Mutating a nanobody against a RelE/ParE family toxin

The target is a type II toxin-antitoxin system RelE/ParE family toxin from Pseudomonadota.

Target sequence: MYEVVATPAFKLCLDRLICFLKTKYSPRKAQAIKSKIKKKLATNLPENPHIAPISNRLIELGIKDFRQYPVDKHNMVFYRINEDKKQLVLLAVMDSRQNIQKLLLEVMLLS

Starting nanobody, numbered sequentially along its chain: QVQLQESGGGLVQPGGSLRLSCAASGFTIKDSIMYWVRQAPEKGLEWVSTIGVSSGTTYYKESVKGRFTVSRDNAKNTLYLQMNSLKPEDAAQYYCATIILGPNGVFRYYRGQGTQVTVSS

Predicted structure:
């Protein structure tokens, strides 16, 4: 059984996504999407942690062994498996059309 | 320990060119994502350019695309930003930066002290 570990970068990415969804739709819909993301990360992914492919986007940035997992049509989670500690380490969550390298800079540099 | 030191800034006329350098130590730039960011007076930090570990993968802010070129010399462990057709809006303190994944899975951010670019008519 794998433990899910959220990095500071992931938490900031999630906050940015939820703020965007509140503005675009409503607080109620944003909370529903947040709950769906958390549920999939807490249940589906730990049961089959190798289901998602290795992210070519992240490999090209020098970030190895991270996987990209579509939560739904528009939202994607990036994570790594730490086999030694049996952990799923969450890096980021974003709209699948966003630029991951720019998002990481913004949450690490500009926060 | 990771250190980044920028140089090559200065005063240039509009339309002029400058080449910024960022000397890195404590890590290998060929294996790390590298960024250029800038800060103008009364403004926050602004992303300018990114280069990944692949020599063919570069990204630019729309307003600098076609004028700026990011590159690196892995043998010198040095990042470059070639800035052509400089505009007054490009005047800023320029920083190089990197994000490194630590062994605990937490990203660490590093940024240099910066180098000043001034564009005067």
């Amino acid at each position: 059984m794998y433990e899910v570990v959220a990095t500071p970068a992931f938490k900031l990415c999630l906050d940015r996504l939820i703020c965007f969804l509140k503005t675009k739709y409503s607080p109620r819909k944003a909370q529903a999407i947040k709950s769906k993301i958390k549920k999939k990360l807490a249940t589906n992914l730990p049961e089959n942690p190798h289901i998602a492919p290795i992210s070519n986007r992240l490999i090209e940035l020098g970030i190895k062994d991270f996987r990209q997992y579509p939560v739904d049509k528009h939202n994607m989670v990036f994570y790594r498996i730490n086999e030694d500690k049996k952990q799923l380490v969450l890096l980021a969550v974003m709209d699948s059309r966003q630029n991951i390298q720019k998002l990481l800079l913004e949450v690490m540099l500009l926060s | 320990q990771v250190q980044l030191q920028e140089s090559g800034g200065g005063l240039v006329q509009p339309g002029g060119s400058l080449r910024l350098s960022c000397a890195a130590s404590g890590f290998t730039i060929k294996d790390s994502i590298m960024y250029w960011v800038r800060q103008a007076p009364e403004k926050g930090l602004e992303w300018v350019s990114t280069i990944g570990v692949s020599s063919g993968t570069t990204y630019y802010k729309e307003s600098v695309k076609g004028r700026f070129t990011v590159s690196r010399d892995n043998a010198k462990n040095t990042l470059y930003l070639q800035m052509n057709s400089l505009k007054p809006e490009d005047a800023a303190q320029y920083y190089c930066a990197t994000i490194i994944l630590g062994p605990n899975g937490v990203f660490r951010y590093y940024r240099g002290q910066g180098t000043q670019v001034t564009v005067s008519s």

Every structure and binding outcome here is a computed prediction, not a measurement.

What the G52Y/I99T/L101F design is predicted to do to binding, relative to the starting nanobody, is reduce it. Beforehand, Ile99 in the binder's CDR3 rests against target Leu104 and Met108, binder Leu101 meets target Phe66, and Gly52 in CDR2 grazes target Glu60. The mutant cannot be placed reliably, so its contacts are unknown, but a small, polar threonine may suit those hydrophobic partners poorly.

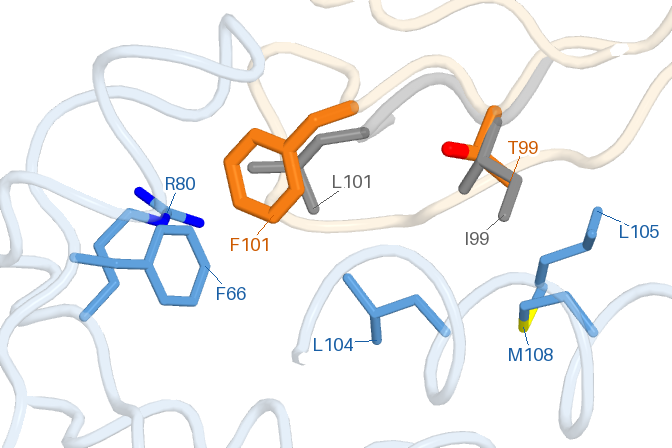
I99T/L101F overlaid on the earlier pose near target Phe66, Leu104 and Met108, with old side chains gray, new ones orange and target residues blue. Each close-up shows one of several predicted models, with close polar atoms joined by dashes; the text follows the consensus of the predictions, so the two can differ.

The mutation set T50S/G52F/V53T is predicted to underperform the running best, still the starting nanobody. In the unmutated CDR2, Thr50 hydrogen-bonds to target Gln101, while Val53 forms a backbone hydrogen bond with target Glu60 and lies along Glu60 to Gly62. No dependable complex emerges. Threonine may be too polar beside target Leu61, or phenylalanine too large for a glycine's place.

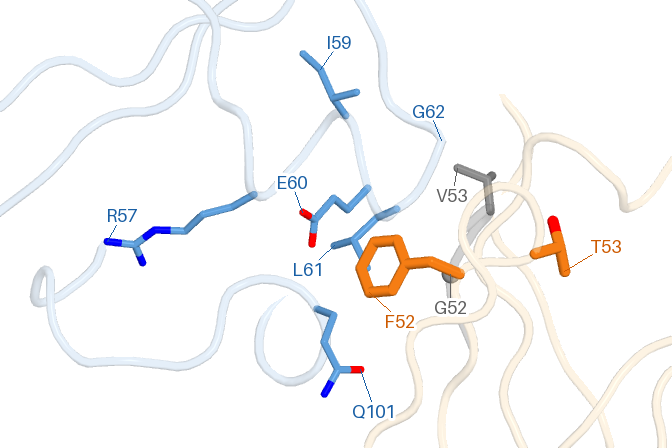
G52F/V53T overlaid on the earlier pose near target Glu60, Leu61 and Gln101.

For L101F/V106M/F107R, all in CDR3, the predicted call is worse. Binder Phe107 originally sits among target Ile63, Leu91 and Met108, whereas binder Val106 has no consistent partner. The new arrangement is uncertain, though burying a charged arginine in that nonpolar patch would probably be costly.

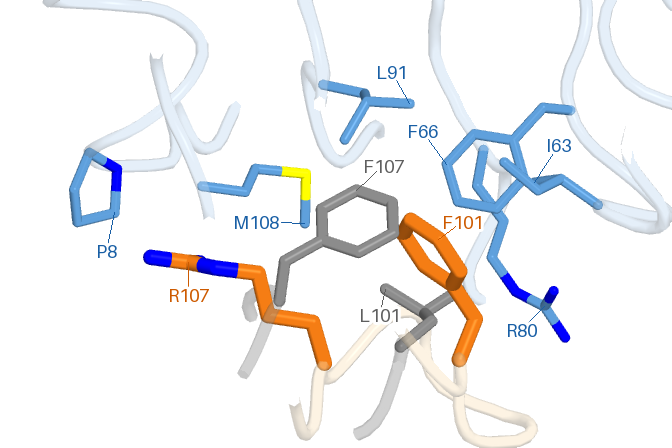
F107R and L101F with target Ile63, Phe66, Leu91 and Met108.

The expected effect of Y35I/V53W/L101W is to weaken binding relative to the running best. Tyr35 in CDR1 had leaned on target Leu105 and hydrogen-bonded to the backbone of target Gln101, a bond that an isoleucine side chain cannot make. The two tryptophans might also crowd their sites, but there is no trustworthy model to check.

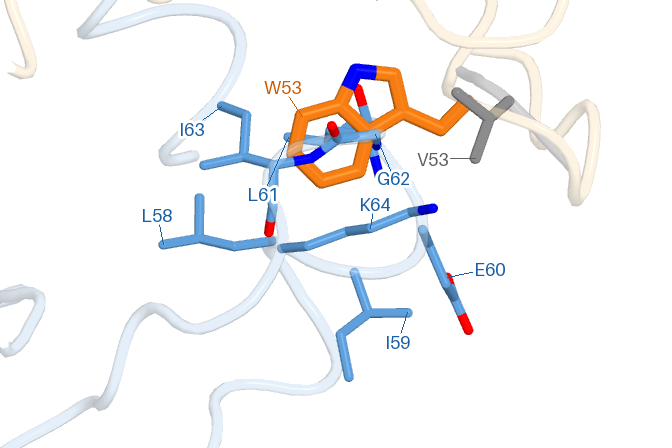
V53W overlaid on the earlier pose near target Glu60, Leu61 and Gly62.

Set against the running best, Y59M/F107I is predicted to fall short. The binder gives up two aromatic rings, that of Tyr59 against target Gln101 and that of Phe107 in the patch around target Leu91. Isoleucine remains hydrophobic, so its branched shape could matter, although the unresolved pose leaves either mutation a possible cause.

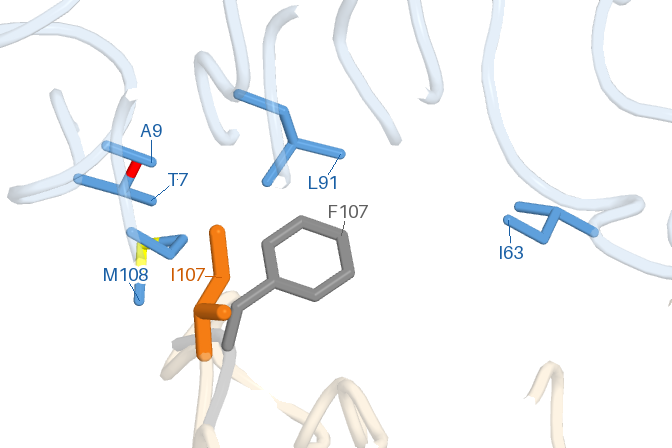
F107I with target Ile63, Leu91 and Met108.

T50V/V53L receives a predicted call of worse. Valine resembles binder Thr50 in shape but lacks the hydroxyl for a hydrogen bond to target Gln101, and leucine lengthens the side chain facing target Glu60 and Leu61. Either might disturb CDR2, whose new placement is unclear.

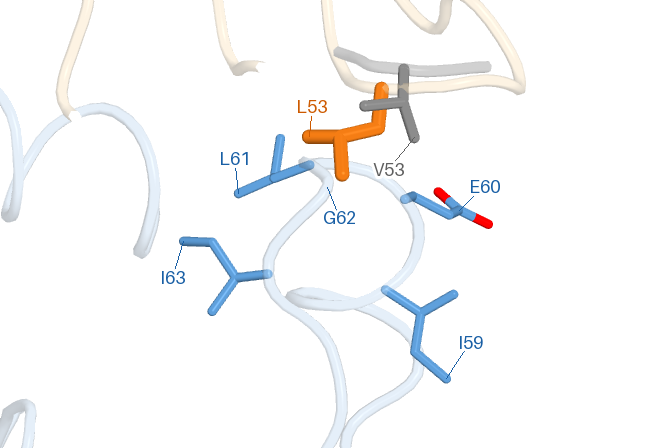
V53L overlaid on the earlier pose near target Glu60, Leu61 and Gly62.

What I33F/V53P/Y59L does to modelled binding is lower it below the running best. Binder Ile33 and Val53 had formed backbone-to-backbone hydrogen bonds with target Leu61 and Glu60, respectively. The design finds no convincing pose. Proline restricts the backbone and has no amide hydrogen, and phenylalanine adds bulk, so both could interfere with this close pairing.

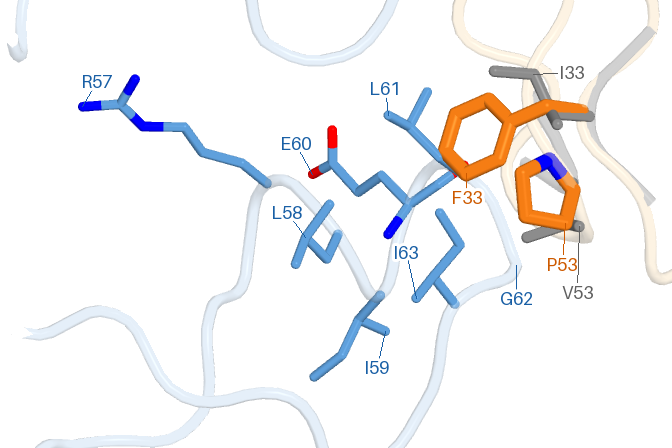
I33F/V53P overlaid on the earlier pose near target Glu60, Leu61 and Ile63.

The pair I33G/F107L is predicted to outperform the running best by a wide margin, and it is carried forward. Binder Gly33 keeps the backbone hydrogen bond to target Leu61 while shedding isoleucine's packing against target Leu61 and Gln101. Binder Leu107 meets the same target residues as phenylalanine did: Ile63, Leu91 and Met108.

Elsewhere, framework Val37 reaches target Leu110, binder Tyr35 loses its hydrogen bond, and binder Leu45 and Val53 leave target Leu109 and Gly62, respectively. Smaller side chains may let the surfaces settle together more comfortably despite these losses, but neither mutation can be credited alone.

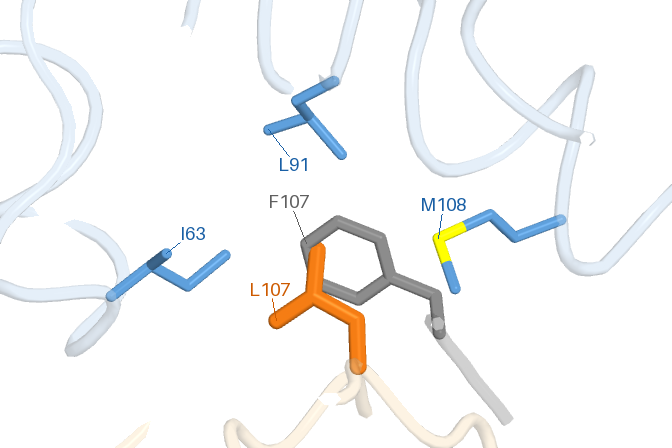
F107L with target Ile63, Leu91 and Met108.

For S54R/G105M/L107Y, the predicted call against this new running best is far worse. Ser54 in CDR2 had hydrogen-bonded to target Glu60, and Gly105 in CDR3 had offered its backbone to target Arg80. Larger residues could disrupt both, while tyrosine brings a hydroxyl toward the hydrophobic patch of binder Leu107. With no reliable complex, these remain conjectures.

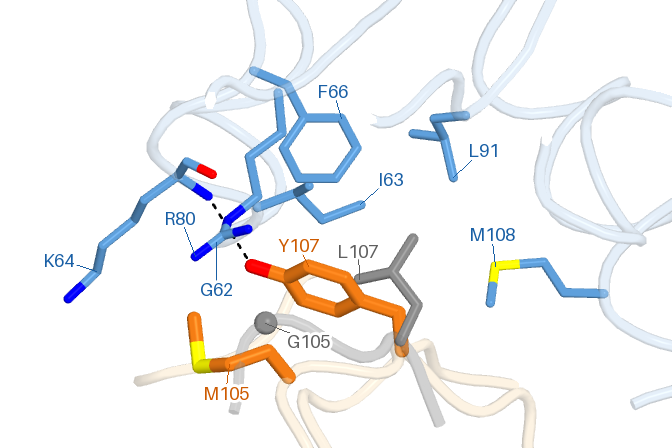
L107Y and G105M with target Ile63, Arg80, Leu91 and Met108.

The predicted effect of G33L/L107F is to reduce binding sharply from the running best. Binder Leu33 touches target Leu61 but loses the backbone hydrogen bond, while binder Phe107 keeps the usual three partners. Binder Tyr35 regains its hydrogen bond and Ser54 adds one, but Val37 leaves target Leu110. Extra hydrogen bonds elsewhere thus guarantee nothing, and a side chain at binder position 33 may obstruct the closest fit.

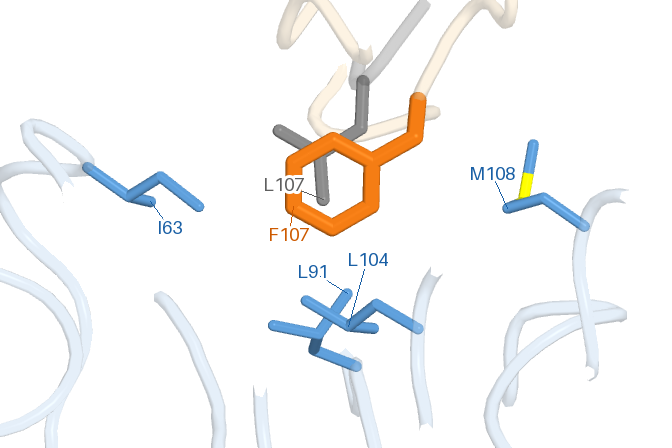
L107F with target Ile63, Leu91, Leu104 and Met108.

The set D31N/G105F/L107G is predicted to trail the running best badly. Asp31 in CDR1 had only brushed target Leu61 and Gly62, so the CDR3 mutations seem likelier causes, though the pose is undetermined. Glycine at 107 removes a hydrophobic anchor, and phenylalanine at 105 may distort the backbone that bonded to target Arg80.

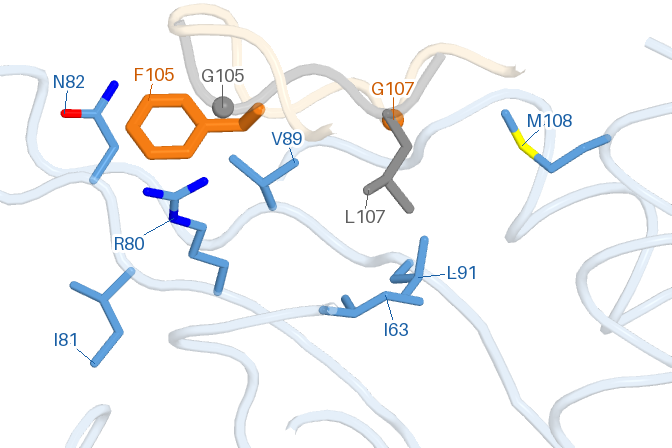
G105F/L107G with target Ile63, Arg80, Leu91 and Met108.

For I99L/I100K/Y109A, the predicted call is better, and this design becomes the running best. Binder Leu99 retains target Leu104 and Met108 and adds Ile63 and Leu109. Binder Ala109 keeps target Leu109 but gives up tyrosine's contact with Met108, and binder position 100 has no stable partner before or after.

Binder Leu101 also gains target Arg80, while packing against target Gln101 and Lys102 recedes. Perhaps the smaller residue at 109 lets Leu99 spread across the hydrophobic surface, although the mutations are not tested separately.

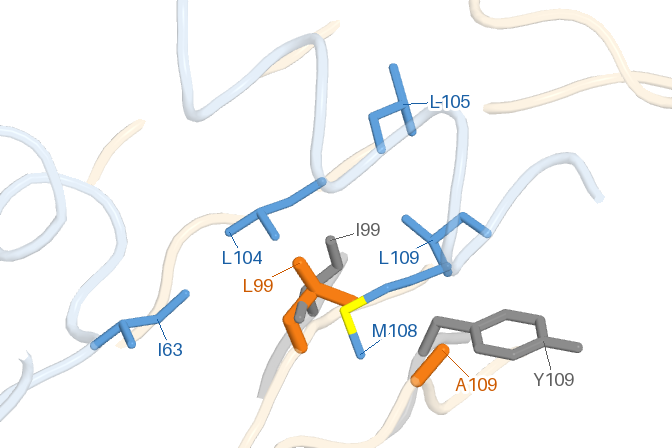
I99L/Y109A with target Ile63, Leu104, Met108 and Leu109.

What D31N/S32W/A109W is expected to do to binding, relative to the running best, is reduce it greatly. In CDR1, Asn31 stays marginal, and Trp32 lies against target Gly62 where serine had grazed Leu61. Binder Trp109 extends from target Leu109 to Leu105 and Met108. However, binder Leu107 loses target Met108 and Val37 loses target Leu110, suggesting that the large rings gain their contacts by displacing better ones.

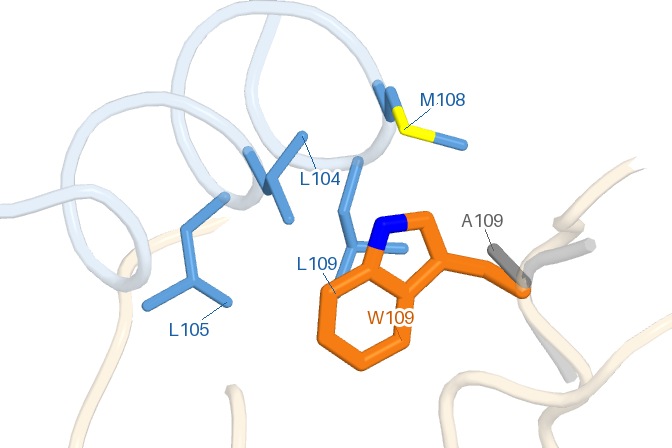
A109W with target Leu105, Met108 and Leu109.

Compared with the running best, D31F/G33R/A109E is predicted to underperform severely. Arginine puts a long, charged chain where binder Gly33 approached target Leu61, and glutamate puts a charge where binder Ala109 met target Leu109. Both look ill matched to leucine neighbors, but the modelled placement is too uncertain to confirm this.

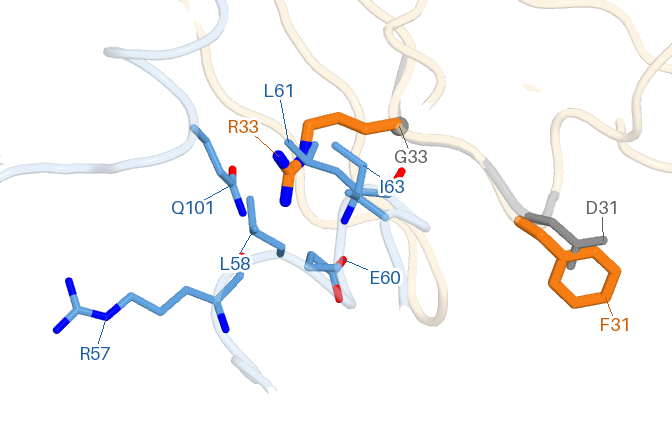
G33R and D31F overlaid on the earlier pose near target Glu60, Leu61 and Gln101.

Y35K/S54K draws a predicted call of far worse. Binder Tyr35 had spanned target Leu61, Leu105 and Leu109, whereas Lys35 contacts only target Gln101. Binder Lys54 loses the backbone hydrogen bond to target Glu60 and merely skims Ile59, forming no salt bridge. The lost aromatic packing and hydrogen bond plausibly both contribute.

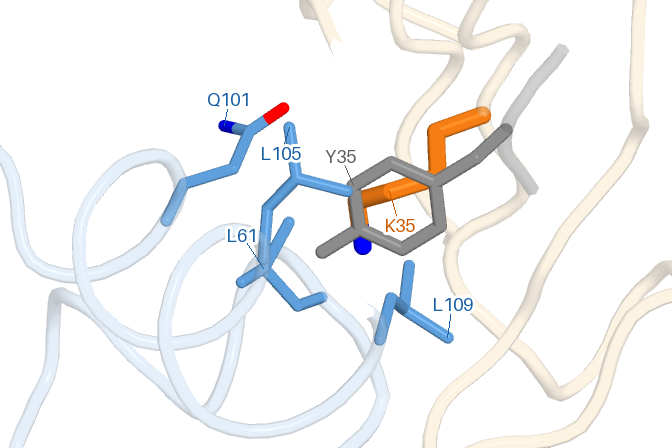
Y35K with target Leu61, Gln101, Leu105 and Leu109.

The computed effect of G33I/G102D/A109Y is to leave binding far weaker than in the running best. Binder Ile33 again touches target Leu61 and Gln101, now without the backbone hydrogen bond. Binder Tyr109 recovers target Met108, and position 102 remains without a steady partner. Meanwhile binder Leu107 trades target Ile63 for Leu104, and Leu101 leaves target Arg80. The restored bulk may shift how CDR3 sits.

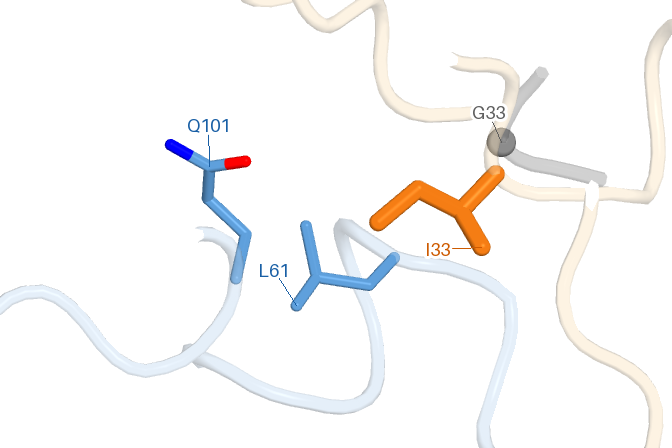
G33I with target Leu61 and Gln101.

The pair V53Y/Y59G is predicted to underperform the running best. Binder Tyr53 preserves the backbone bond to target Glu60 but exchanges packing on target Leu61 for Gly62. Binder Gly59 drops a faint contact with target Gln101, while binder Leu107 adds target Leu104. Losing valine's hydrophobic contact with Leu61 is one possible explanation.

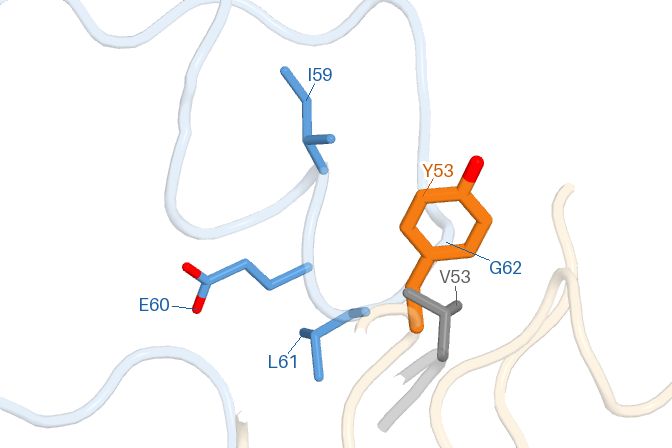
V53Y with target Ile59, Glu60, Leu61 and Gly62.

For S55P/G56T/R108K, the predicted call is better, and the mutations are kept. Positions 55 and 56 in CDR2 make no lasting target contact before or after, and binder Lys108 grazes target Met108 just as arginine did. Binder Val106 gains target Thr7, while Val53 loses its packing against target Glu60. These contacts do not readily explain the gain, which might come from a change in loop shape or stiffness.

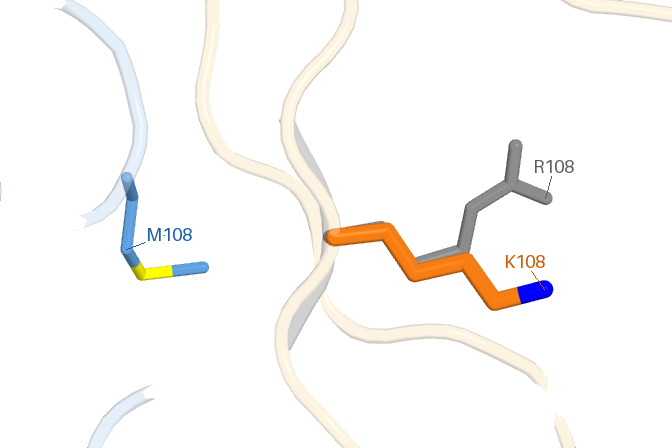
R108K with target Met108.

This last design is the best overall and is predicted to bind far better than the start. It carries I33G/S55P/G56T/I99L/I100K/F107L/R108K/Y109A.

Final sequence: QVQLQESGGGLVQPGGSLRLSCAASGFTIKDSGMYWVRQAPEKGLEWVSTIGVSPTTTYYKESVKGRFTVSRDNAKNTLYLQMNSLKPEDAAQYYCATLKLGPNGVLKAYRGQGTQVTVSS

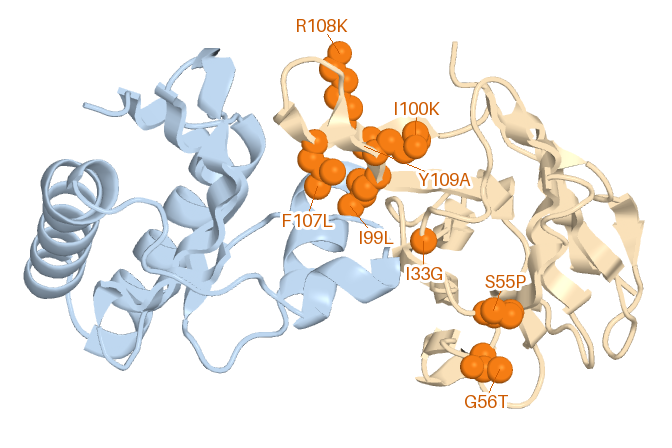
The whole final complex, with the target pale blue, the binder pale orange and side chains that differ from the start as orange spheres.

The predictions favor a binder that covers the target's hydrophobic surface with moderately sized nonpolar side chains. In CDR3, Leu99 meets target Ile63, Met108 and Leu109, Leu107 meets target Ile63, Leu91 and Met108, and Leu101 meets target Phe66 and Arg80. A small Ala109 completes this group against target Met108 and Leu109. Binder Tyr35 and Trp47 provide aromatic cover for target Leu105, while framework Val37 and Leu45 meet target Leu110.

Beside that surface, the predictions favor backbone hydrogen bonds to target Leu61 and Glu60, made by a glycine at binder position 33 and a compact valine at 53. In the final model, binder Thr57 also rests against target Glu60 and Tyr59 hydrogen-bonds to it.

Because the mutations always come in groups, the cautions are inferences. The predictions lean against bulk at binder positions 33, 52, 53, 105 and 109, against polar or charged side chains at 99, 107 and 109, and against removing the ring of Tyr35. On this target they reward a close fit more than a larger side chain.